Engineer: The target is a VRR-NUC domain-containing protein from a marine sediment metagenome.

Target sequence: MPKQGPEYRFRTRLCRRFDWAGYVAVKCAGSRPFDLIVMKGGYVAAVELKALGEDISPEQRSMQVRLAEQAGIDLILLRQYPRGRVLAVSLLEGDLSERGLQMLIEVLEGFLVDE

Starting nanobody, numbered sequentially from its first residue: QVQLVESGGGLVQAGGSLRLSCAASGRISSNYLMGWFRQAPGKEREIVGAINWGDGKTYYADSVRGRVTISRDYAQNTVYLQMNSLKPEDTAVYYCAAREISKPGPGAYEFHKIYWGQGTQVTVSS

Predicted structure:
């Protein structure tokens, strides 16, 4: 039964990239509280993946922000666009941490779709 | 548009050093990340490291940390990868890459399309 759309393919590639970059990536059951928890060397971040045109419900976003703030971790939304473009947004106030940006650089290499 | 040409590859003995160059044609603005990637036969392409064109901040993969240095030359529009203490497992095609990372707002980063060079072969003999 094929069922996986662009978001599933994005997540699958992303998890491989995390693994290659030396991160432990935990896929949360039912995508709750987050799609992924990623960890390396004492750094922990929550990652939400969304296809173009999909959003996190206000209720889910409020819960995720609260949990990420309580845990003291980054909360990052990744949205894939055609031709390997990716938008990364911190869902917490302020800028993404330098460690979080380093993670994104290490992981988002080579997101090319059907070149 | 950006075009990238790598040079400096070749055959080198284990323990040796090699410097790769990546000459860019076209405009490289301060928000570009210039990077080096490599791909060994049968393996996926992996990052080696990158340098932010504007502020010079560098990023390195754990597998090469301490053995490589990335630098830039504004006048020649060129990025370098200095590799030391080379091992046979460093054998790969090395690619230069350029990617704009724009900041559309606080806490937001857009990773744009990657421009790739054609690659240069590095072979490390034992």
């Amino acid at each position: 039964m094929p069922k996986q759309g662009p978001e599933y393919r994005f997540r699958t590639r992303l998890c491989r990239r995390f693994d290659w970059a030396g991160y432990v990536a935990v896929k949360c059951a039912g995508s709750r509280p987050f799609d992924l928890i990623v960890m390396k060397g004492g750094y922990v971040a929550a990652v939400e993946l969304k296809a173009l045109g999909e959003d996190i419900s206000p209720e889910q976003r409020s819960m995720q922000v609260r949990l990420a703030e309580q845990a003291g971790i980054d909360l990052i939304l990744l949205r894939q666009y055609p031709r390997g473009r990716v938008l990364a947004v911190s869902l917490l106030e302020g800028d993404l941490s330098e460690r979080g940006l380093q993670m994104l650089i290490e992981v988002l290499e080579g997101f090319l779709v059907d070149e | 548009q950006v075009q990238l040409v790598e040079s400096g590859g070749g055959l080198v003995q284990a323990g040796g050093s090699l410097r790769l160059s990546c000459a860019a044609s076209g405009r490289i603005s301060s928000n570009y990340l210039m990077g080096w990637f490599r791909q060994a036969p049968g393996k996926e392409r992996e990052i080696v490291g990158a340098i932010n064109w504007g502020d010079g901040k560098t990023y390195y993969a754990d597998s090469v940390r301490g053995r490589v240095t990335i630098s830039r030359d504004y006048a020649q529009n060129t990025v370098y990868l200095q590799m030391n203490s080379l091992k046979p497992e460093d054998t790969a095609v090395y690619y230069c890459a350029a990617r704009e990372i724009s900041k559309p707002g606080p806490g937001a980063y857009e990773f744009h399309k990657i421009y790739w060079g054609q690659g240069t072969q590095v072979t490390v003999s034992s």

Every structure and effect here is computed, not measured: each verdict rests on how a structure prediction model rates the interface.

The first edit is p.Tyr109Met, in CDR3. Tyr109 pairs backbone to backbone with the target's Ala88, hydrogen-bonds to its Asp95 and packs against its Leu96 and Leu101. Does the mutant retain, exceed or fall short of the incumbent's predicted binding?

Analyst: It falls short by a wide margin, so the incumbent stays as it is. Met109 keeps the backbone pairing and the contact with Leu96, but loses Asp95 and Leu101. Elsewhere, the binder's Arg99 gains a salt bridge with the target's Glu109. A likely reason is that methionine has neither the hydroxyl nor the aromatic ring of tyrosine.

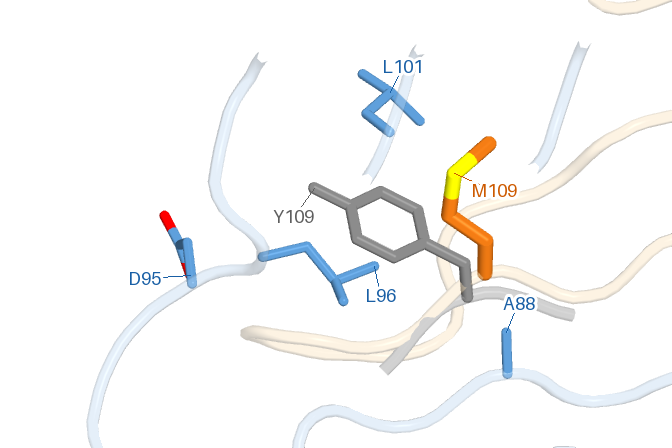
Close-up of p.Tyr109Met, with the old side chain in gray, the new one in orange, and target residues Ala88, Asp95, Leu96 and Leu101 in blue. Throughout, dashed lines are the polar contacts of just the one model drawn; the text follows the consensus of the predictions, so the two can differ.

Engineer: Next, a double mutant: p.Ala108Val with p.Tyr109Leu. Ala108, also in CDR3, only grazes the target's Ala88 and Val89; Tyr109 has the contacts I just listed. Does the pair weaken predicted binding?

Analyst: Yes, it does, and neither edit is kept. Val108 packs more fully, against Leu87 and Val89. Leu109 holds its backbone pairing with Ala88 and its contact with Leu101, but loses Asp95 and Leu96. The binder's Glu110 gains contact with Leu87, while its Phe111 loses Ile105. Leucine's side chain cannot hydrogen-bond, which may be part of the cost, but the two edits came together and their shares can't be separated.

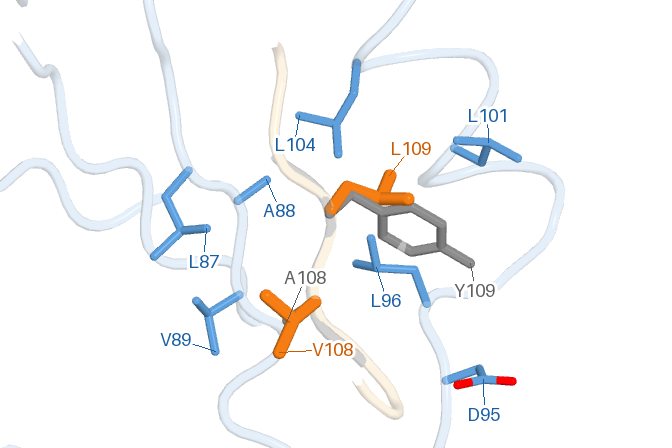
Close-up of p.Ala108Val with p.Tyr109Leu, showing target residues Leu87, Ala88, Val89, Asp95, Leu96, Leu101 and Leu104.

Engineer: Now p.Leu33Phe, in CDR1, where Leu33 packs against the target's Ile105. What is the effect on the binder's predicted affinity?

Analyst: No discernible effect, so the incumbent keeps Leu33. Phe33 packs against the same Ile105 and adds no other contact. That probably reflects one hydrophobic side chain standing in for another.

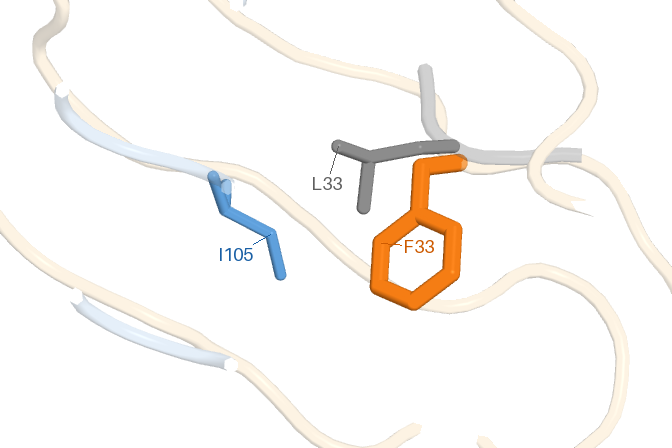
Close-up of p.Leu33Phe beside the target's Ile105.

Engineer: Back in CDR3, p.Phe111Leu. Phe111 pairs backbone to backbone with the target's Val86, and its ring packs against Leu104, Ile105 and Leu108. Does this mutant retain, exceed or fall short of the incumbent's predicted binding?

Analyst: It falls short, and Phe111 stays. Leu111 keeps the backbone pairing and touches Val86 and Leu108, but no longer packs against Leu104 or Ile105. Its neighbor Tyr109 is disturbed too: it trades its hydrogen bond to Asp95 for one to the backbone of Leu96, and loses Leu101. Lys57 of the binder gains contact with Glu98. My inference is that leucine, smaller and without a ring, fills this hydrophobic patch less well.

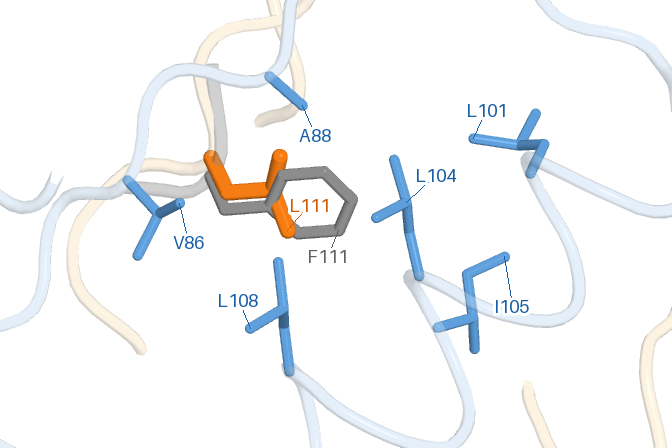
Close-up of p.Phe111Leu, showing target residues Val86, Ala88, Leu101, Leu104, Ile105 and Leu108.

Engineer: p.Pro104Ile is next. Pro104 sits in CDR3 and makes only slight contact with the target's Leu87. Does the edit weaken predicted binding?

Analyst: No, binding looks unaffected, and the incumbent is unchanged. Ile104 makes the same slight contact with Leu87, and the binder's Phe37 picks up Leu112 of the target. A side chain that touches so little probably has little to lose.

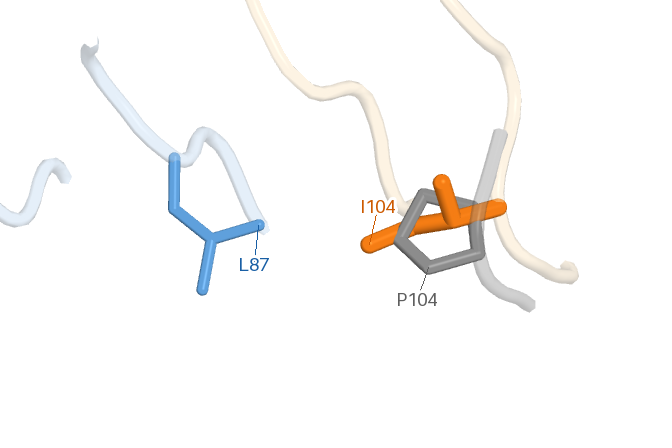
Close-up of p.Pro104Ile beside the target's Leu87.

Engineer: Another double mutant: p.Phe111Lys with p.Lys113Arg. Phe111 has the contacts described before; Lys113, also in CDR3, lightly touches the target's Arg83, Arg85 and Glu115. What happens to predicted affinity?

Analyst: Affinity decreases sharply in the predictions, so both edits are dropped. The model doesn't place this mutant reliably, so no new contacts can be read from it. Putting a charged lysine where a ring met leucine and isoleucine is a plausible cause, though this pair alone can't prove which edit does the harm.

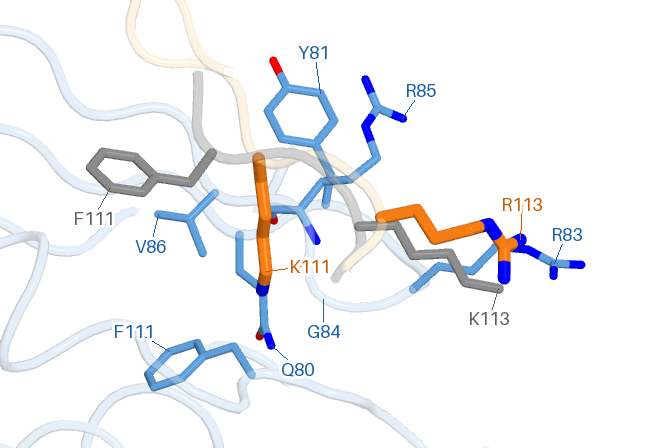
Close-up of p.Phe111Lys with p.Lys113Arg, laid onto the earlier design's pose, showing target residues Gln80, Tyr81, Arg83, Gly84, Arg85, Val86 and Phe111.

Engineer: Then p.Tyr109Leu with p.Phe111Ser, which changes two residues that both pair with the target's strand and pack on its hydrophobic side chains. Does this mutant retain, exceed or fall short of the incumbent's predicted binding?

Analyst: It falls far short, and the incumbent stands. Again the predicted placement is too uncertain to assign contacts to Leu109 or Ser111. Serine is small and polar, a poor substitute for a large ring, and leucine lacks tyrosine's hydroxyl. Either change could contribute; the pair doesn't say how much.

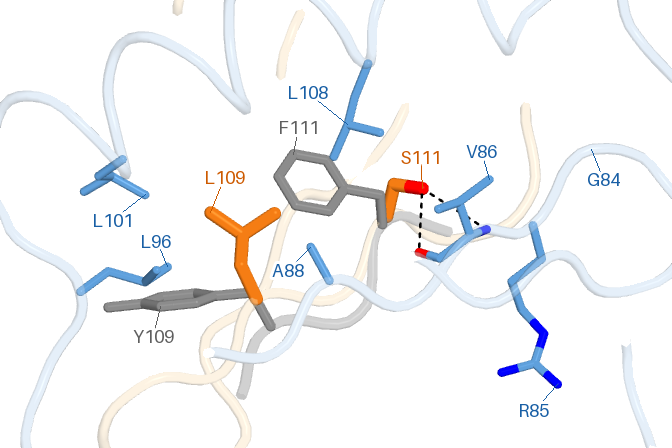
Close-up of p.Tyr109Leu with p.Phe111Ser, showing target residues Gly84, Arg85, Val86, Ala88, Leu96, Leu101 and Leu108.

Engineer: p.Ile101Gly concerns another CDR3 residue, one that just brushes the target's Ile105. Does it weaken predicted binding?

Analyst: Yes, and by a lot, so Ile101 stays. The mutant has no dependable placement at the target. So slight a contact doesn't explain so large a loss. Glycine has no side chain and makes a loop more flexible, which may matter more here than the lost touch, but the contacts can't confirm that.

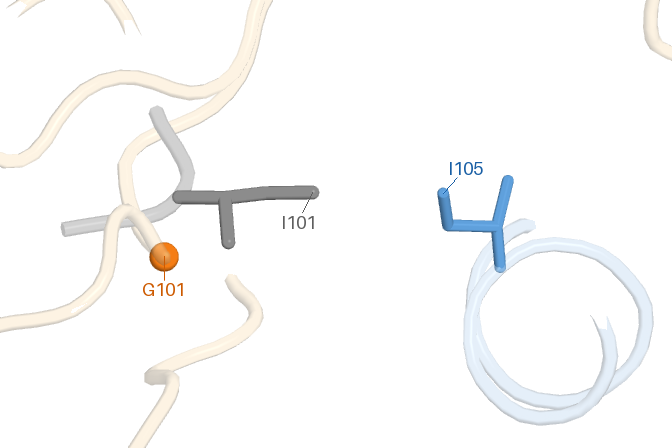
Close-up of p.Ile101Gly beside the target's Ile105.

Engineer: Position 104 again, this time p.Pro104Ala. The incumbent's Pro104 still makes only that slight contact with the target's Leu87. What is the effect on predicted affinity?

Analyst: None that can be discerned, and proline is retained. Ala104 touches Leu87 just as lightly, while the neighboring Ala108 now packs against Val89. With isoleucine also neutral here, the position seems tolerant, probably because it contributes so little contact.

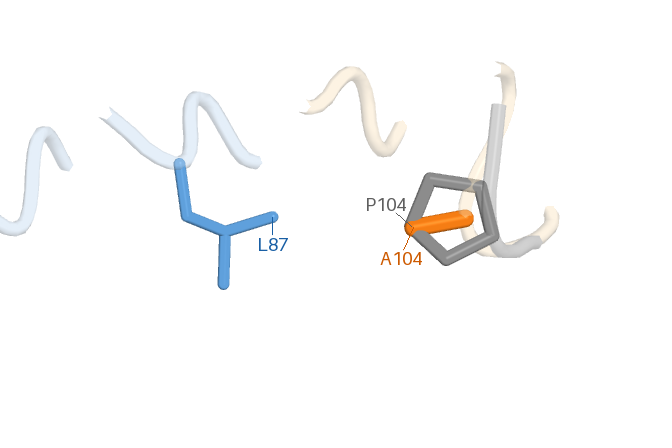
Close-up of p.Pro104Ala beside the target's Leu87.

Engineer: Next come p.Arg99Ile and p.His112Leu together, both in CDR3. Arg99's side chain hydrogen-bonds to the backbone of the target's Gly84 and Leu108; His112 lightly touches Gly84 and Arg85. Does the mutant retain, exceed or fall short of the incumbent's predicted binding?

Analyst: It exceeds it, so both edits are carried forward in a new incumbent. Ile99 only grazes the target's Ile105 and Leu112, while the binder's Leu112 packs against Arg85. Ile47 shifts from Glu109 to Ile105 and Glu106, and Tyr59 gains Glu98. Against that, two salt bridges disappear: Glu44 with the target's Arg16, and Lys57 with its Glu98. The contacts don't clearly explain the gain, and it belongs to the pair, not to either edit alone.

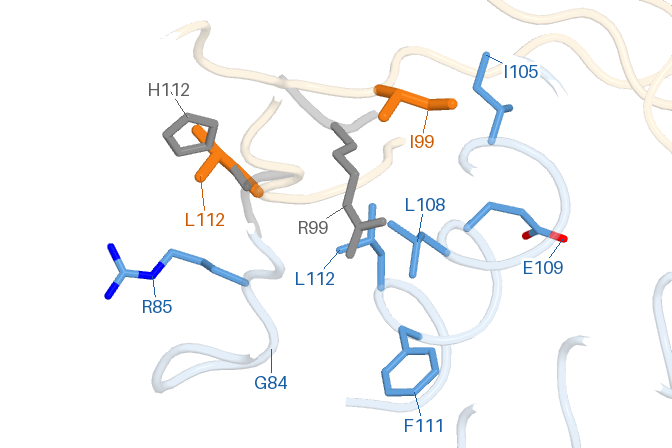
Close-up of p.Arg99Ile with p.His112Leu, showing target residues Gly84, Arg85, Ile105, Leu108, Glu109, Phe111 and Leu112.

Engineer: On that new incumbent, p.Tyr115Arg. Tyr115 lies near the end of CDR3 and has no steady contact with the target. Does the edit weaken predicted binding?

Analyst: No, it strengthens it, and Arg115 joins the incumbent. The new side chain forms a salt bridge with the target's Asp114 and hydrogen-bonds to the backbone of Glu115. Nearby, the binder's Ile114 packs against Asp114, and Trp116 hydrogen-bonds to that same residue through its backbone. The likely reason is charge: a positive side chain now faces the target's acidic C-terminal end.

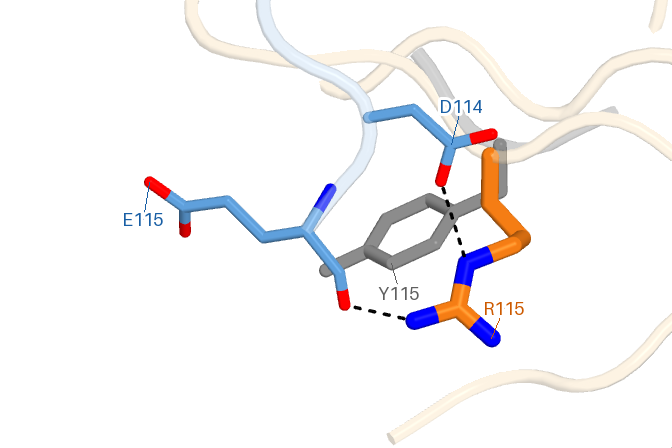
Close-up of p.Tyr115Arg, showing target residues Asp114 and Glu115.

Engineer: p.Leu33Phe returns, now tried on the changed incumbent. Leu33 still packs against the target's Ile105. What is the effect on predicted affinity this time?

Analyst: Affinity increases in the predictions, and Phe33 is carried forward. It packs against both Leu101 and Ile105, and the binder's Trp116 gains contact with Glu109. In the earlier background, Phe33 reached only Ile105 and made no difference. The extra hydrophobic contact, open to a larger side chain, is a reasonable explanation, and it suggests that an edit's value depends on its surroundings.

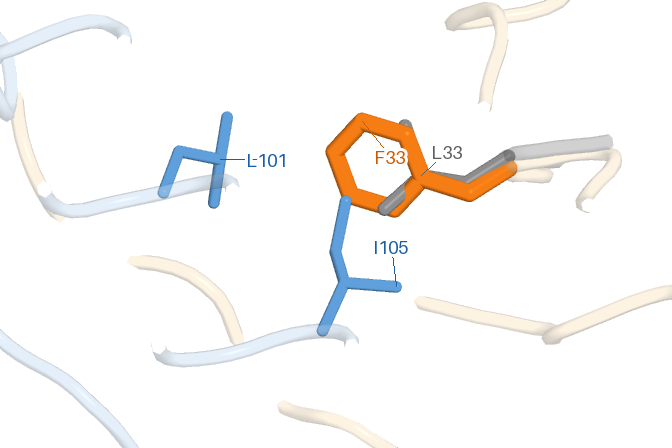
Close-up of p.Leu33Phe on the later incumbent, showing target residues Leu101 and Ile105.

Engineer: Now p.Lys113Arg by itself. In the present incumbent, Lys113 makes a salt bridge with the target's Glu115. Does the mutant retain, exceed or fall short of the incumbent's predicted binding?

Analyst: It retains it, so lysine stays. Arg113 makes the same salt bridge with Glu115. Both side chains are positively charged, which probably accounts for the even result.

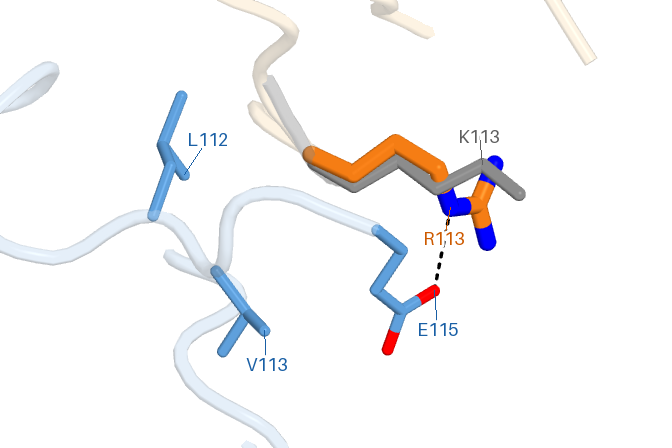
Close-up of p.Lys113Arg, showing target residues Leu112, Val113 and Glu115.

Engineer: p.Tyr109Trp revisits the tyrosine. It still pairs with the target's Ala88 and hydrogen-bonds to Asp95, and it packs against Asp95, Leu96 and Leu101. Does tryptophan weaken predicted binding?

Analyst: No, binding looks unaffected, and the incumbent keeps its tyrosine. Trp109 preserves every one of those contacts. Around it, the binder's Lys103 gains a salt bridge with Asp95, while Ala108 loses its contact with Val89. Tryptophan is also aromatic and able to hydrogen-bond, which probably explains why it serves where methionine does not.

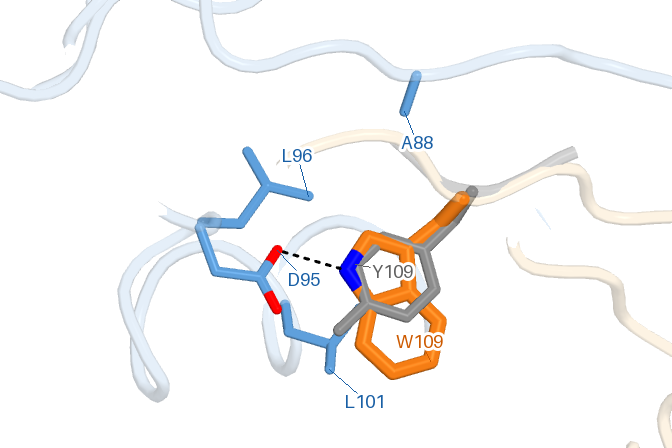
Close-up of p.Tyr109Trp, showing target residues Ala88, Asp95, Leu96 and Leu101.

Engineer: Over to CDR2 and p.Tyr59Asn. Tyr59 packs against the target's Glu98, Leu101 and Gln102. What is the effect on predicted affinity?

Analyst: No discernible effect, so Tyr59 remains. Asn59 keeps Glu98 and Gln102 but gives up Leu101, and the binder's Arg65 gains a salt bridge with Glu98. That new charge pairing may offset the lost hydrophobic contact.

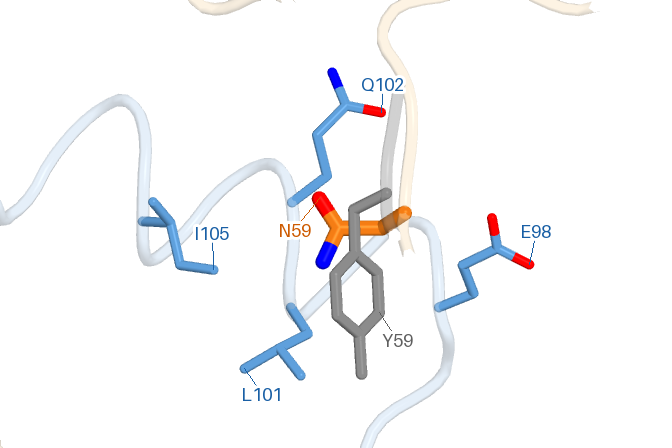
Close-up of p.Tyr59Asn, showing target residues Glu98, Leu101, Gln102 and Ile105.

Engineer: One more pair in CDR3: p.Pro104Val with p.Ala108Leu. Pro104 barely meets the target's Leu87, and Ala108 packs against its Val89. Does the mutant retain, exceed or fall short of the incumbent's predicted binding?

Analyst: It falls far short, and neither edit is kept. Val104 has no steady contact, while Leu108 packs against both Leu87 and Val89. Ile101 gains Ile105, Lys103 gains a salt bridge with Asp95, and Phe111 gains Val86. But Ile47 loses Ile105, and both Tyr59 and Tyr109 lose Leu101. The larger leucine may push neighbors out of place, though the pair doesn't isolate it.

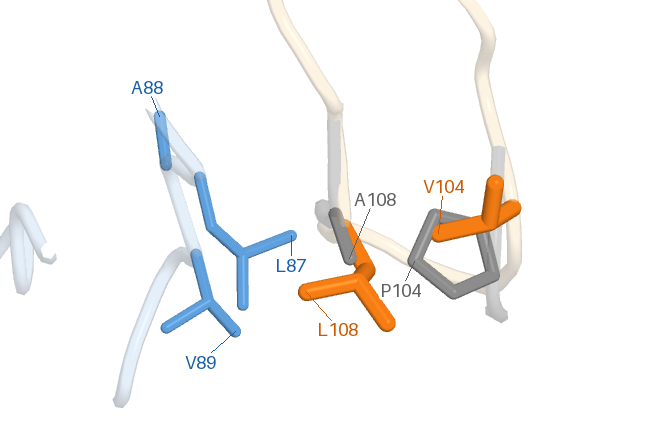
Close-up of p.Pro104Val with p.Ala108Leu, showing target residues Leu87, Ala88 and Val89.

Engineer: And p.Ile114Leu, late in CDR3. Ile114 packs against the target's Leu112 and Asp114 and pairs backbone to backbone with Val113. Does the edit weaken predicted binding?

Analyst: No, binding looks unaffected, and isoleucine stays. Leu114 keeps those contacts, adds Glu109, and pairs with the backbone of Glu115 as well. Lys113 also packs against Glu115, but Ile47 loses Ile105. The two side chains are alike in size and polarity, which fits the even result.

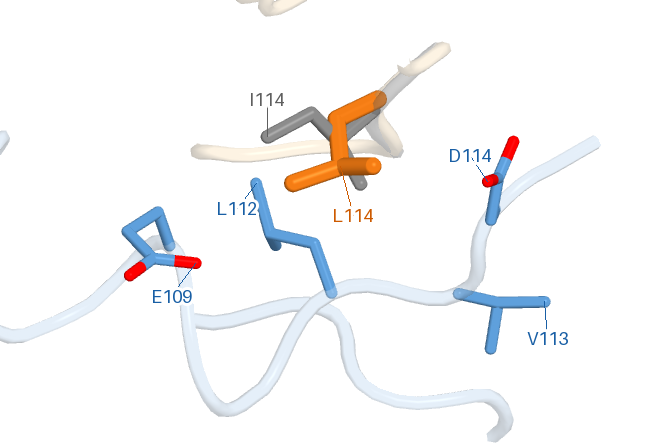
Close-up of p.Ile114Leu, showing target residues Glu109, Leu112, Val113 and Asp114.

Engineer: Where does that leave the design?

Analyst: The best is the incumbent carrying p.Arg99Ile, p.His112Leu, p.Tyr115Arg and p.Leu33Phe. Its predicted binding is far better than the starting design's, and the model is confident of the interface.

Final sequence: QVQLVESGGGLVQAGGSLRLSCAASGRISSNYFMGWFRQAPGKEREIVGAINWGDGKTYYADSVRGRVTISRDYAQNTVYLQMNSLKPEDTAVYYCAAIEISKPGPGAYEFLKIRWGQGTQVTVSS

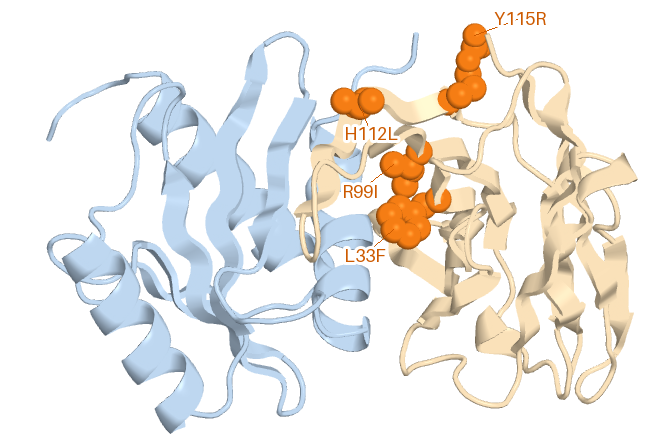
The whole final complex, with the target in pale blue, the binder in pale orange, and the side chains that differ from the start as orange spheres.

Engineer: So what does this target want from a binder?

Analyst: The predictions favor a CDR3 that lines up with the target's strand, with backbone pairing from Gly107 to Ser90, Tyr109 to Ala88 and Phe111 to Val86. Position 109 wants an aromatic side chain that can also hydrogen-bond to Asp95: tyrosine and tryptophan score alike, methionine does much worse, and leucine appears only in losing pairs. Position 111 wants phenylalanine's large ring against Leu104, Ile105 and Leu108. Leucine alone is worse there; lysine and serine fare badly too, but only in company with other edits.

Engineer: And around that core?

Analyst: Phenylalanine at 33 is favored once the rest of the interface lets it reach Leu101 as well as Ile105. Toward the target's acidic end, positive charge suits the binder: arginine at 115 helps, and at 113 lysine and arginine serve equally. Isoleucine at 99 with leucine at 112 is favored as a pair, for reasons the contacts leave open. Positions 59, 104 and 114 tolerate the single changes tried.

Engineer: What should a designer avoid?

Analyst: Glycine at 101, even though the isoleucine there hardly meets the target. Be wary of enlarging Ala108 too: valine and leucine both gain contacts there, yet both sit in losing pairs, so the blame is unproven. That carries a general lesson: a new contact at one position doesn't promise better predicted binding if its neighbors lose theirs.